Scientist: What surface does this binder cover? The target is a bacterial HTH-type transcriptional regulator, and the binder is a 70-residue minibinder.

Target sequence: MPQTSDSIEHRFIESMGRISRFWGFSKLMGQLYGLLYLTQEPMNLDLMAEGLGVSKGSISTNIRALERLGMVKKVWVKADRKDYYQAETNFMEIVTGILQEREKKEFDNALRTVSECLKEALSFEGSERTDFVKQRLENMQDFFNLIDQTVFSILALLQNQSKPEQ

Starting design: SKKELKKEVEKLYKEAKKGYKQVAKMIEEAEEDDDDDDDGMIELLEQPKRLFAILIIALQLLLKKIDEEQ

Structure prediction before any mutation:
């Protein structure tokens, strides 16, 4: 479906772009998802580029990011070898994908940073200042490990609810 | 059972909210004690804060789904 000048569709797409930036995604990822969400028929890259007025290269990069997060899905269109995409509309699937593919990975990186800083601090000569830094890093690591345990429990629960019978 | 599932989800929801508030408080305290807002501590804490925010949303969606099935 080509993009019309309907003010509701325009406002939704622009709002999704702003929301996506708030969540740490690109503006174009949000706009692309918004376009697909309001389009009944699956779209190929050319149609998406036309709908948003951007290059096909930009679409290709952003649609692959959305697919990795589970926010869009590739669909089969008979007698057409082009890739077509449709928005994922099950919001639990979207949120779970974002958690697993991005947020947990980014948290794991933050935990690794804390652990690496602590390892460096352990190489310092003992002093009042270095003991203070070491203790603070140990406390932060302990806190992050507690977060990790809580997150693991929540993700396990969410995954069980996504595929209860497989 | 659905009663047991809802209870577990509510428990984890409360834990996630507590974690979010704790991290948000740590960020707030770091901002008050430092005139320089490019502190690496604040950046490091933003990761778990966003993680908890999204977990809270996921748990809210699950609670809504459970309530709709009753």
């Amino acid at each position: 479906m080509p993009q019309t000048s309907d003010s509701i569709e325009h406002r939704f797409i622009e709002s999704m772009g702003r929301i996506s930036r708030f969540w740490g995604f690109s503006k174009l990822m949000g706009q692309l998802y918004g376009l697909l969400y309001l389009t009944q028929e699956p779209m190929n890259l050319d149609l998406m580029a036309e709908g948003l007025g951007v290059s096909k290269g930009s679409i290709s990069t952003n649609i692959r990011a959305l697919e990795r997060l589970g926010m869009v899905k590739k669909v089969w269109v008979k007698a057409d070898r082009k890739d077509y995409y449709q928005a994922e509309t099950n919001f639990m699937e979207i949120v779970t994908g974002i958690l697993q593919e991005r947020e947990k990975k980014e948290f794991d990186n933050a935990l690794r940073t804390v652990s690496e800083c602590l390892k460096e601090a352990l190489s310092f000569e003992g002093s009042e200042r270095t003991d203070f830094v070491k203790q603070r890093l140990e406390n932060m690591q302990d806190f992050f490990n507690l977060i990790d345990q809580t997150v693991f429990s929540i993700l396990a629960l969410l995954q069980n609810q996504s595929k209860p019978e497989q | 059972s659905k009663k047991e599932l809802k209870k577990e989800v509510e428990k984890l929801y409360k834990e996630a909210k507590k974690g979010y508030k704790q991290v948000a408080k740590m960020i707030e305290e770091a901002e008050e004690d430092d005139d320089d807002d490019d502190d690496g501590m604040i950046e490091l804490l933003e990761q778990p804060k966003r993680l908890f925010a999204i977990l809270i949303i996921a748990l809210q969606l699950l609670l809504k789904k459970i309530d709709e099935e009753q």

Colleague: A helical, largely hydrophobic face with a charged patch at R102, E103 and E106. The binder lays two helices across it, the second making most of the contacts. All structures and outcomes here are computed, not measured.

Scientist: The first trial makes L55V and I57G in the starting design, our initial reference. Binder L55 touches target L99, V151 and I154, and I57 touches W23. Is affinity likely to rise or fall?

Colleague: It is predicted to fall sharply, with no reliable pose. Both mutations remove hydrophobic bulk, and glycine may also loosen the helix.

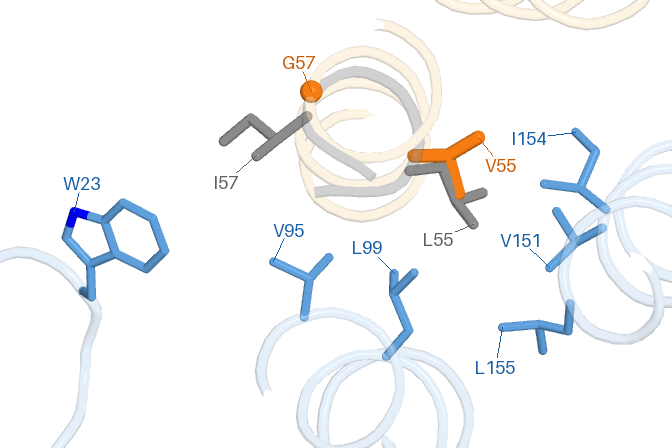
L55V and I57G near target W23, L99, V151 and I154, with old side chains gray, new ones orange and target residues blue. The close-ups each come from a single predicted structure, whose polar contacts are dashed; the discussion ignores those that don't recur across predictions.

Scientist: Binder L45 rests on target M140 and F144, and A58 on L158. Do L45N and A58G make a better binder?

Colleague: A far worse one, by prediction, and its placement is uncertain. Asparagine may suit that greasy patch poorly, or glycine may weaken the helix.

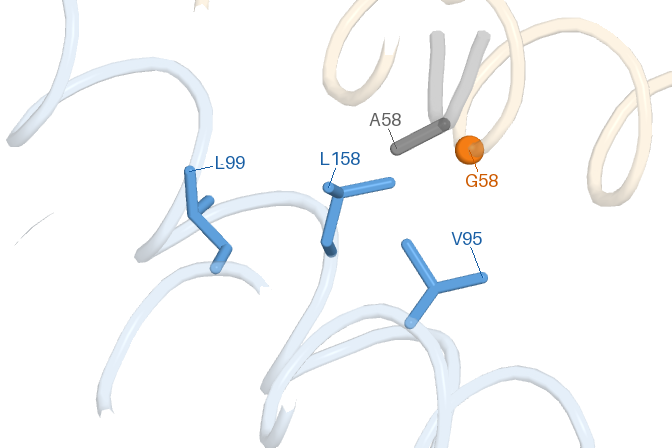
A58G with target V95, L99 and L158.

Scientist: Binder L5 touches target Q161, while R50 forms salt bridges with E103 and E106, near the like-charged R102. Do L5Q and R50I bind better or worse than the reference?

Colleague: Much worse in the prediction, which finds no dependable pose. Isoleucine cannot pair with the glutamates, a plausible cause, though L5Q may contribute.

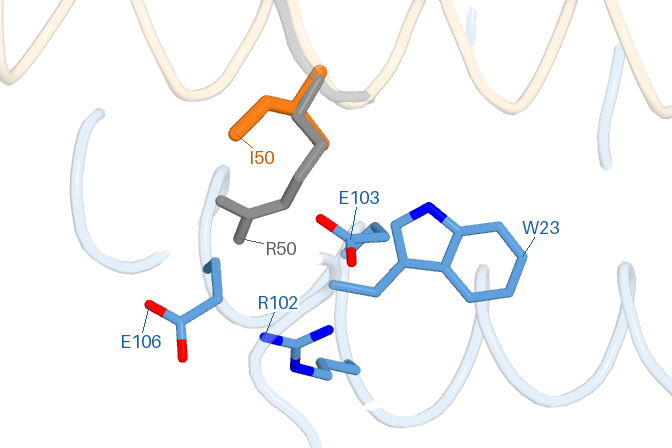
R50I with target W23, R102, E103 and E106.

Scientist: Binder L61 lies against target F91 and M92. Does L61I improve recognition?

Colleague: Predicted recognition is about the same, so L61 stays. Isoleucine keeps M92 and loses F91, suggesting that the F91 contact is dispensable.

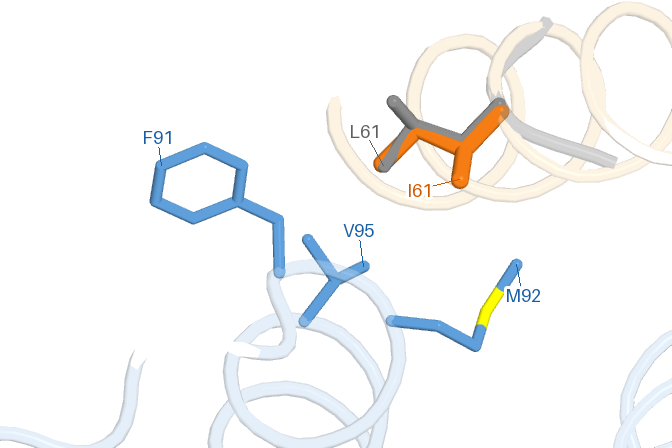
L61I with target F91, M92 and V95.

Scientist: Binder Q22 touches target F143, and I54 touches W23, L99 and E103. Should Q22K with I54T keep, gain or lose binding?

Colleague: It is expected to gain, and becomes the reference. K22 still lies on F143, while T54 keeps L99 and E103 but leaves W23. A small polar residue may sit better beside the glutamate, but either mutation could be responsible.

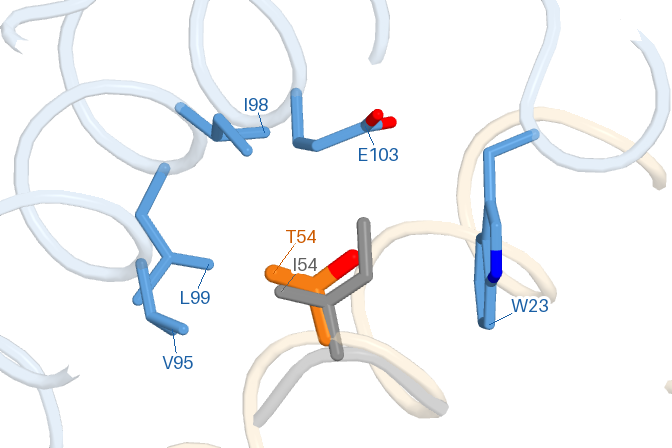
I54T with target W23, L99 and E103.

Scientist: Binder P48 sits on target F107 and F144, and R50 now touches W23 and pairs with E103. Do P48K and R50D help or harm?

Colleague: They harm predicted binding greatly, leaving no credible pose. Lysine would bring a charge between aromatic rings, and aspartate would face an acidic partner. Either could explain it.

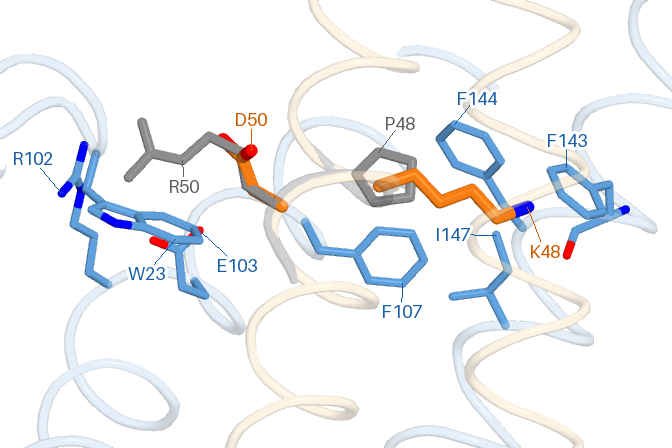
P48K and R50D overlaid on the earlier design's pose, with target R102, E103, F107 and F144.

Scientist: Binder G19, in the first helix, has no steady target contact. Is G19A likely to gain or lose affinity?

Colleague: It gains in the prediction and is carried forward. A19 only grazes target I147, but binder L12 picks up S153, and F52 picks up T150 and V151. Alanine probably steadies the helix, helping other side chains settle.

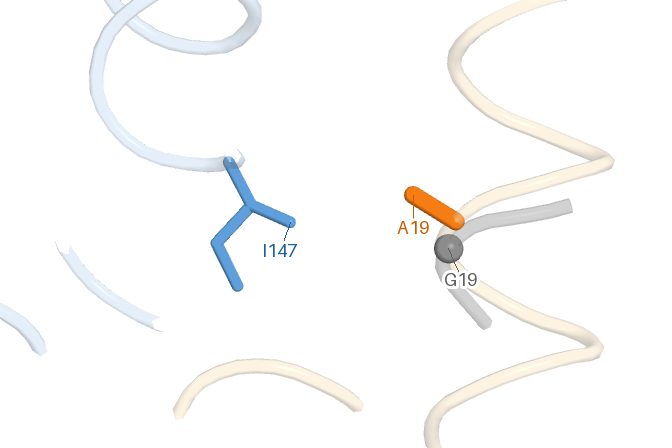
G19A with target I147.

Scientist: Binder D37 has no lasting contact, and Q47 touches target E106 and A110. Do D37L and Q47P give a better binder?

Colleague: Yes, as modelled, and this is the new reference. L37 reaches target V133 and R136, while P47 keeps the glutamine's partners. Binder M41 adds R136 and L44 adds V114, though L55 loses L155. Extended nonpolar packing may explain the gain, but proline's share is unknown.

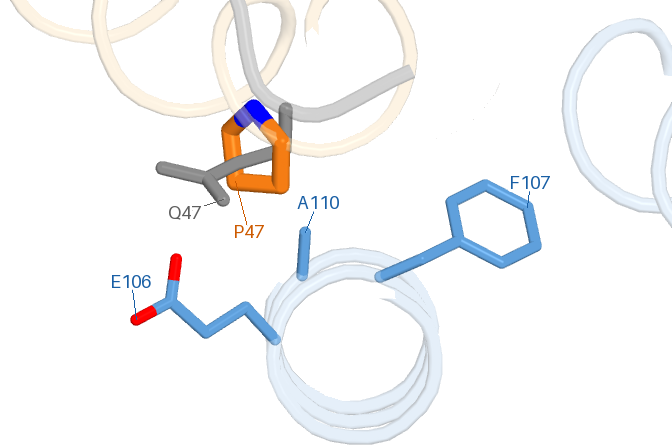
Q47P with target E106, F107 and A110.

Scientist: Binder L12 touches target S153, I154 and L157, while loop residue D36 has no steady partner. Do L12F and D36E leave binding better or worse?

Colleague: Neither; predicted binding is about equal, so the reference stands. F12 covers the same residues and E36 remains free. Binder V9 loses L157 and F52 loses T150, so the ring seems to fit without adding anything overall.

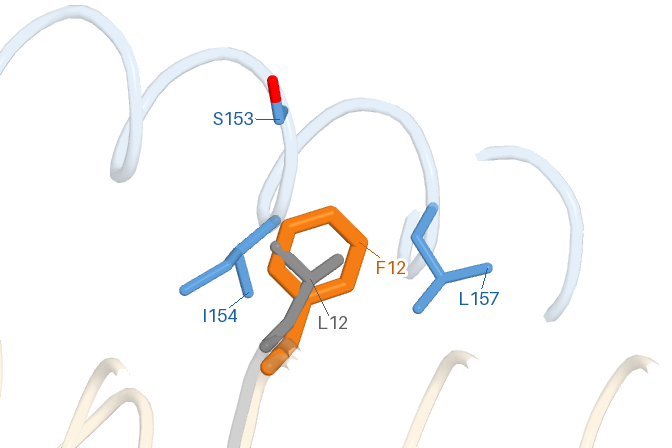
L12F with target S153, I154 and L157.

Scientist: Take L5N and L45Y. The binder's leucines touch target Q161 and the M140–F144 patch, respectively. Does recognition improve?

Colleague: It is predicted to hold level, and neither is kept. N5 hydrogen-bonds to Q161, and Y45 adds F143 to the leucine's contacts. Position 45 seems to accept another large residue. Position 5 tolerates an amide, which points toward R50I in the earlier L5Q pairing.

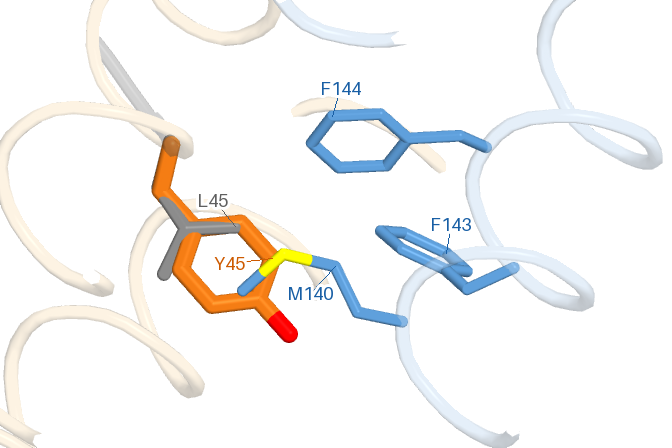
L45Y with target M140, F143 and F144.

Scientist: Binder D33, in the loop, has no steady contact, and L44 touches target A110, T113, V114 and M140. Would D33E with L44E keep, gain or lose binding?

Colleague: It is expected to keep it, and the reference is unchanged. E33 stays free, and E44 loses only M140. Perhaps its carbon stem packs while the charge reaches water.

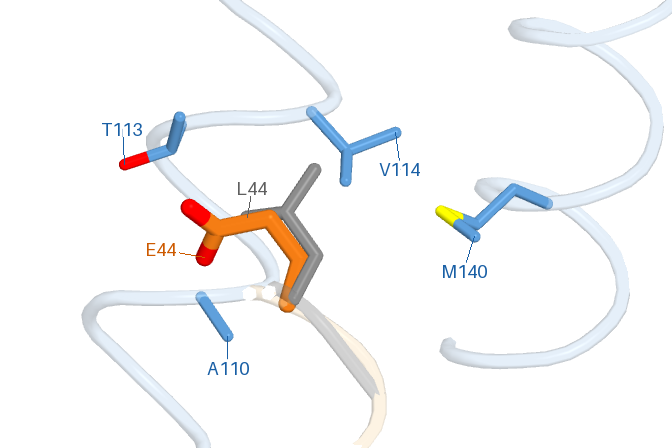
L44E with target A110, T113, V114 and M140.

Scientist: Binder A58 touches target L158, and K65 just brushes Q161. Do A58R and K65D help or harm?

Colleague: Neither, by prediction, so they are not adopted. R58 keeps L158, reaches T96 and hydrogen-bonds to Q100. However, D65 sits near the like-charged target E93, and binder R50 loses W23 and its E103 salt bridge. Gains and losses may cancel.

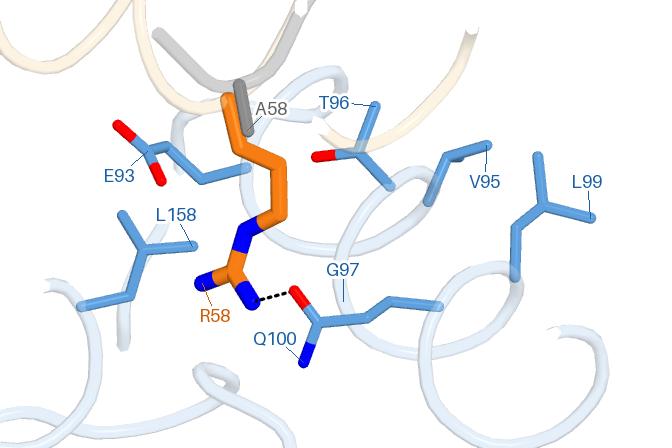
A58R with target T96, Q100 and L158.

Scientist: Binder R50 touches target W23 and pairs with E103 and E106, while L62 touches L157 and Q161. Are R50Q and L62P likely to raise or lower affinity?

Colleague: Predicted affinity drops steeply, and no pose is trustworthy. Glutamine gives up the charge, and proline probably disrupts the helix here. This fits the other R50 replacements, though each came with a second mutation.

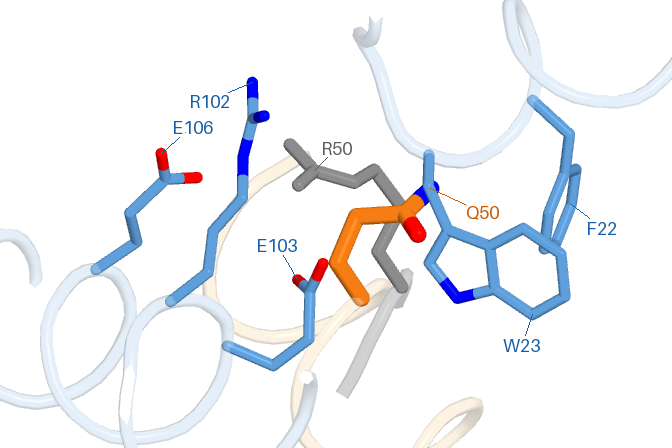
R50Q overlaid on the earlier design's pose, with target W23, R102, E103 and E106.

Scientist: Binder P48 meets target F107 and F144, and A53 meets F22. Do P48I and A53N make a better binder?

Colleague: No, the prediction is worse. I48 keeps both rings, but N53 loses F22, and binder L44 and L45 lose M140, despite some new contacts elsewhere. Isoleucine may shift the helix, or asparagine may suit F22 poorly.

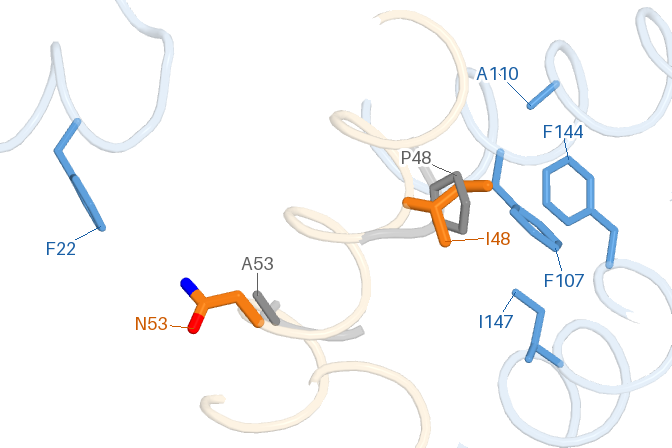
P48I and A53N with target F22, F107 and F144.

Scientist: Binder L59 rests on target I154. Does L59F bind better or worse than the reference?

Colleague: Worse, as computed. F59 adds L158, and other contacts appear along the second helix, but binder L5, V9 and L12 lose Q161, L157 and S153, respectively. The larger ring probably nudges the first helix away.

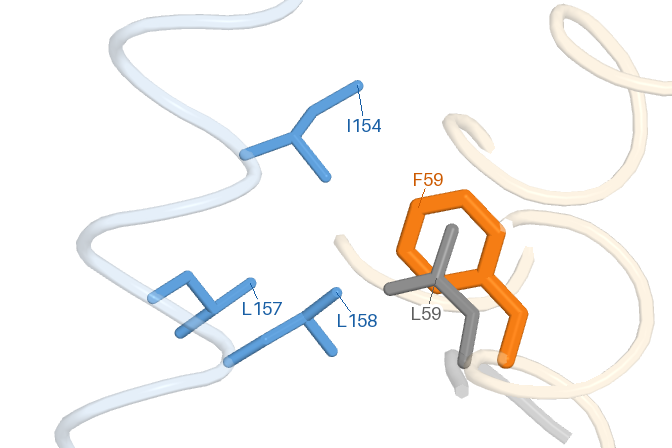
L59F with target I154, L157 and L158.

Scientist: Binder E8 touches target L157, and A58 touches L158. Do E8D and A58D improve recognition?

Colleague: Predicted recognition worsens greatly, with no convincing pose. Arginine fits at 58, so size alone is an unlikely cause. Aspartate may hold its charge against the leucine, whereas arginine can reach beyond it. E8D could also contribute.

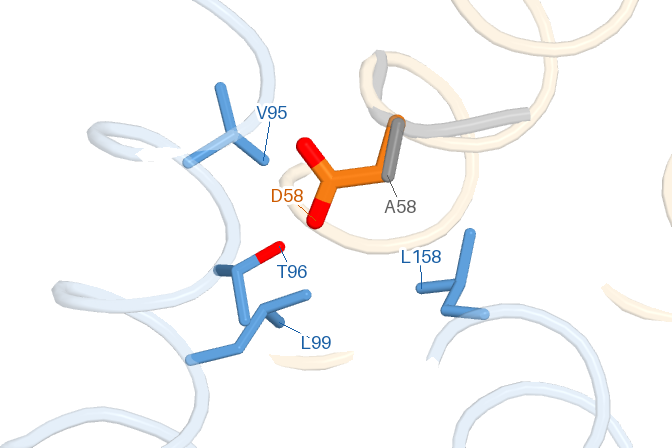
A58D overlaid on the earlier design's pose, with target V95, T96, L99 and L158.

Scientist: Which design is best overall?

Colleague: The one carrying G19A, Q22K, D37L, Q47P and I54T. It is predicted to bind far better than the start, with a confidently modelled interface in which binder T54 hydrogen-bonds to target W23.

Final design: SKKELKKEVEKLYKEAKKAYKKVAKMIEEAEEDDDDLDDGMIELLEPPKRLFATLIIALQLLLKKIDEEQ

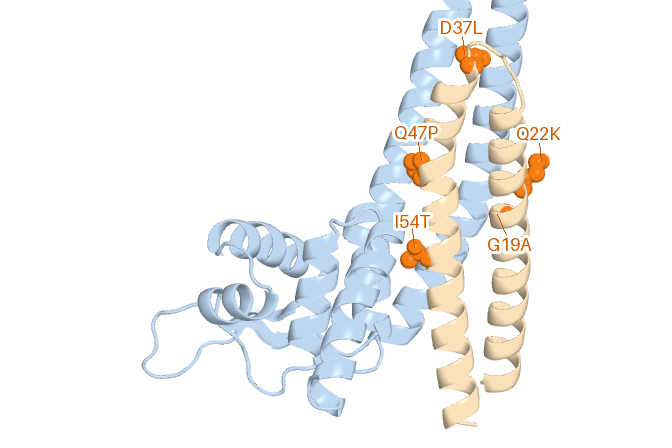
The final complex, with the target pale blue, the binder pale orange and side chains that differ from the start as orange spheres.

Scientist: So what does this target want from a binder?

Colleague: The predictions favor a nonpolar face on the second helix: L51, F52, L55 and L59 against the target's V151–I154 region, I57 on W23, P48 on F107 and F144, and leucine or tyrosine at 45. They favor arginine at 50 beside the target's glutamates, alanine at 19, and leucine at 37 near V133. Threonine at 54, lysine at 22 and proline at 47 belong to the favored design, though none of these, nor L37, is tested alone. Binder positions 5, 12, 44 and 61 tolerate some change.

The predictions disfavor extra bulk at 59. Judging from paired mutations, they also argue against glycine in the second helix, proline at 62, lysine at 48, losing the charge at 50, and short polar or acidic side chains at 45, 53 and 58.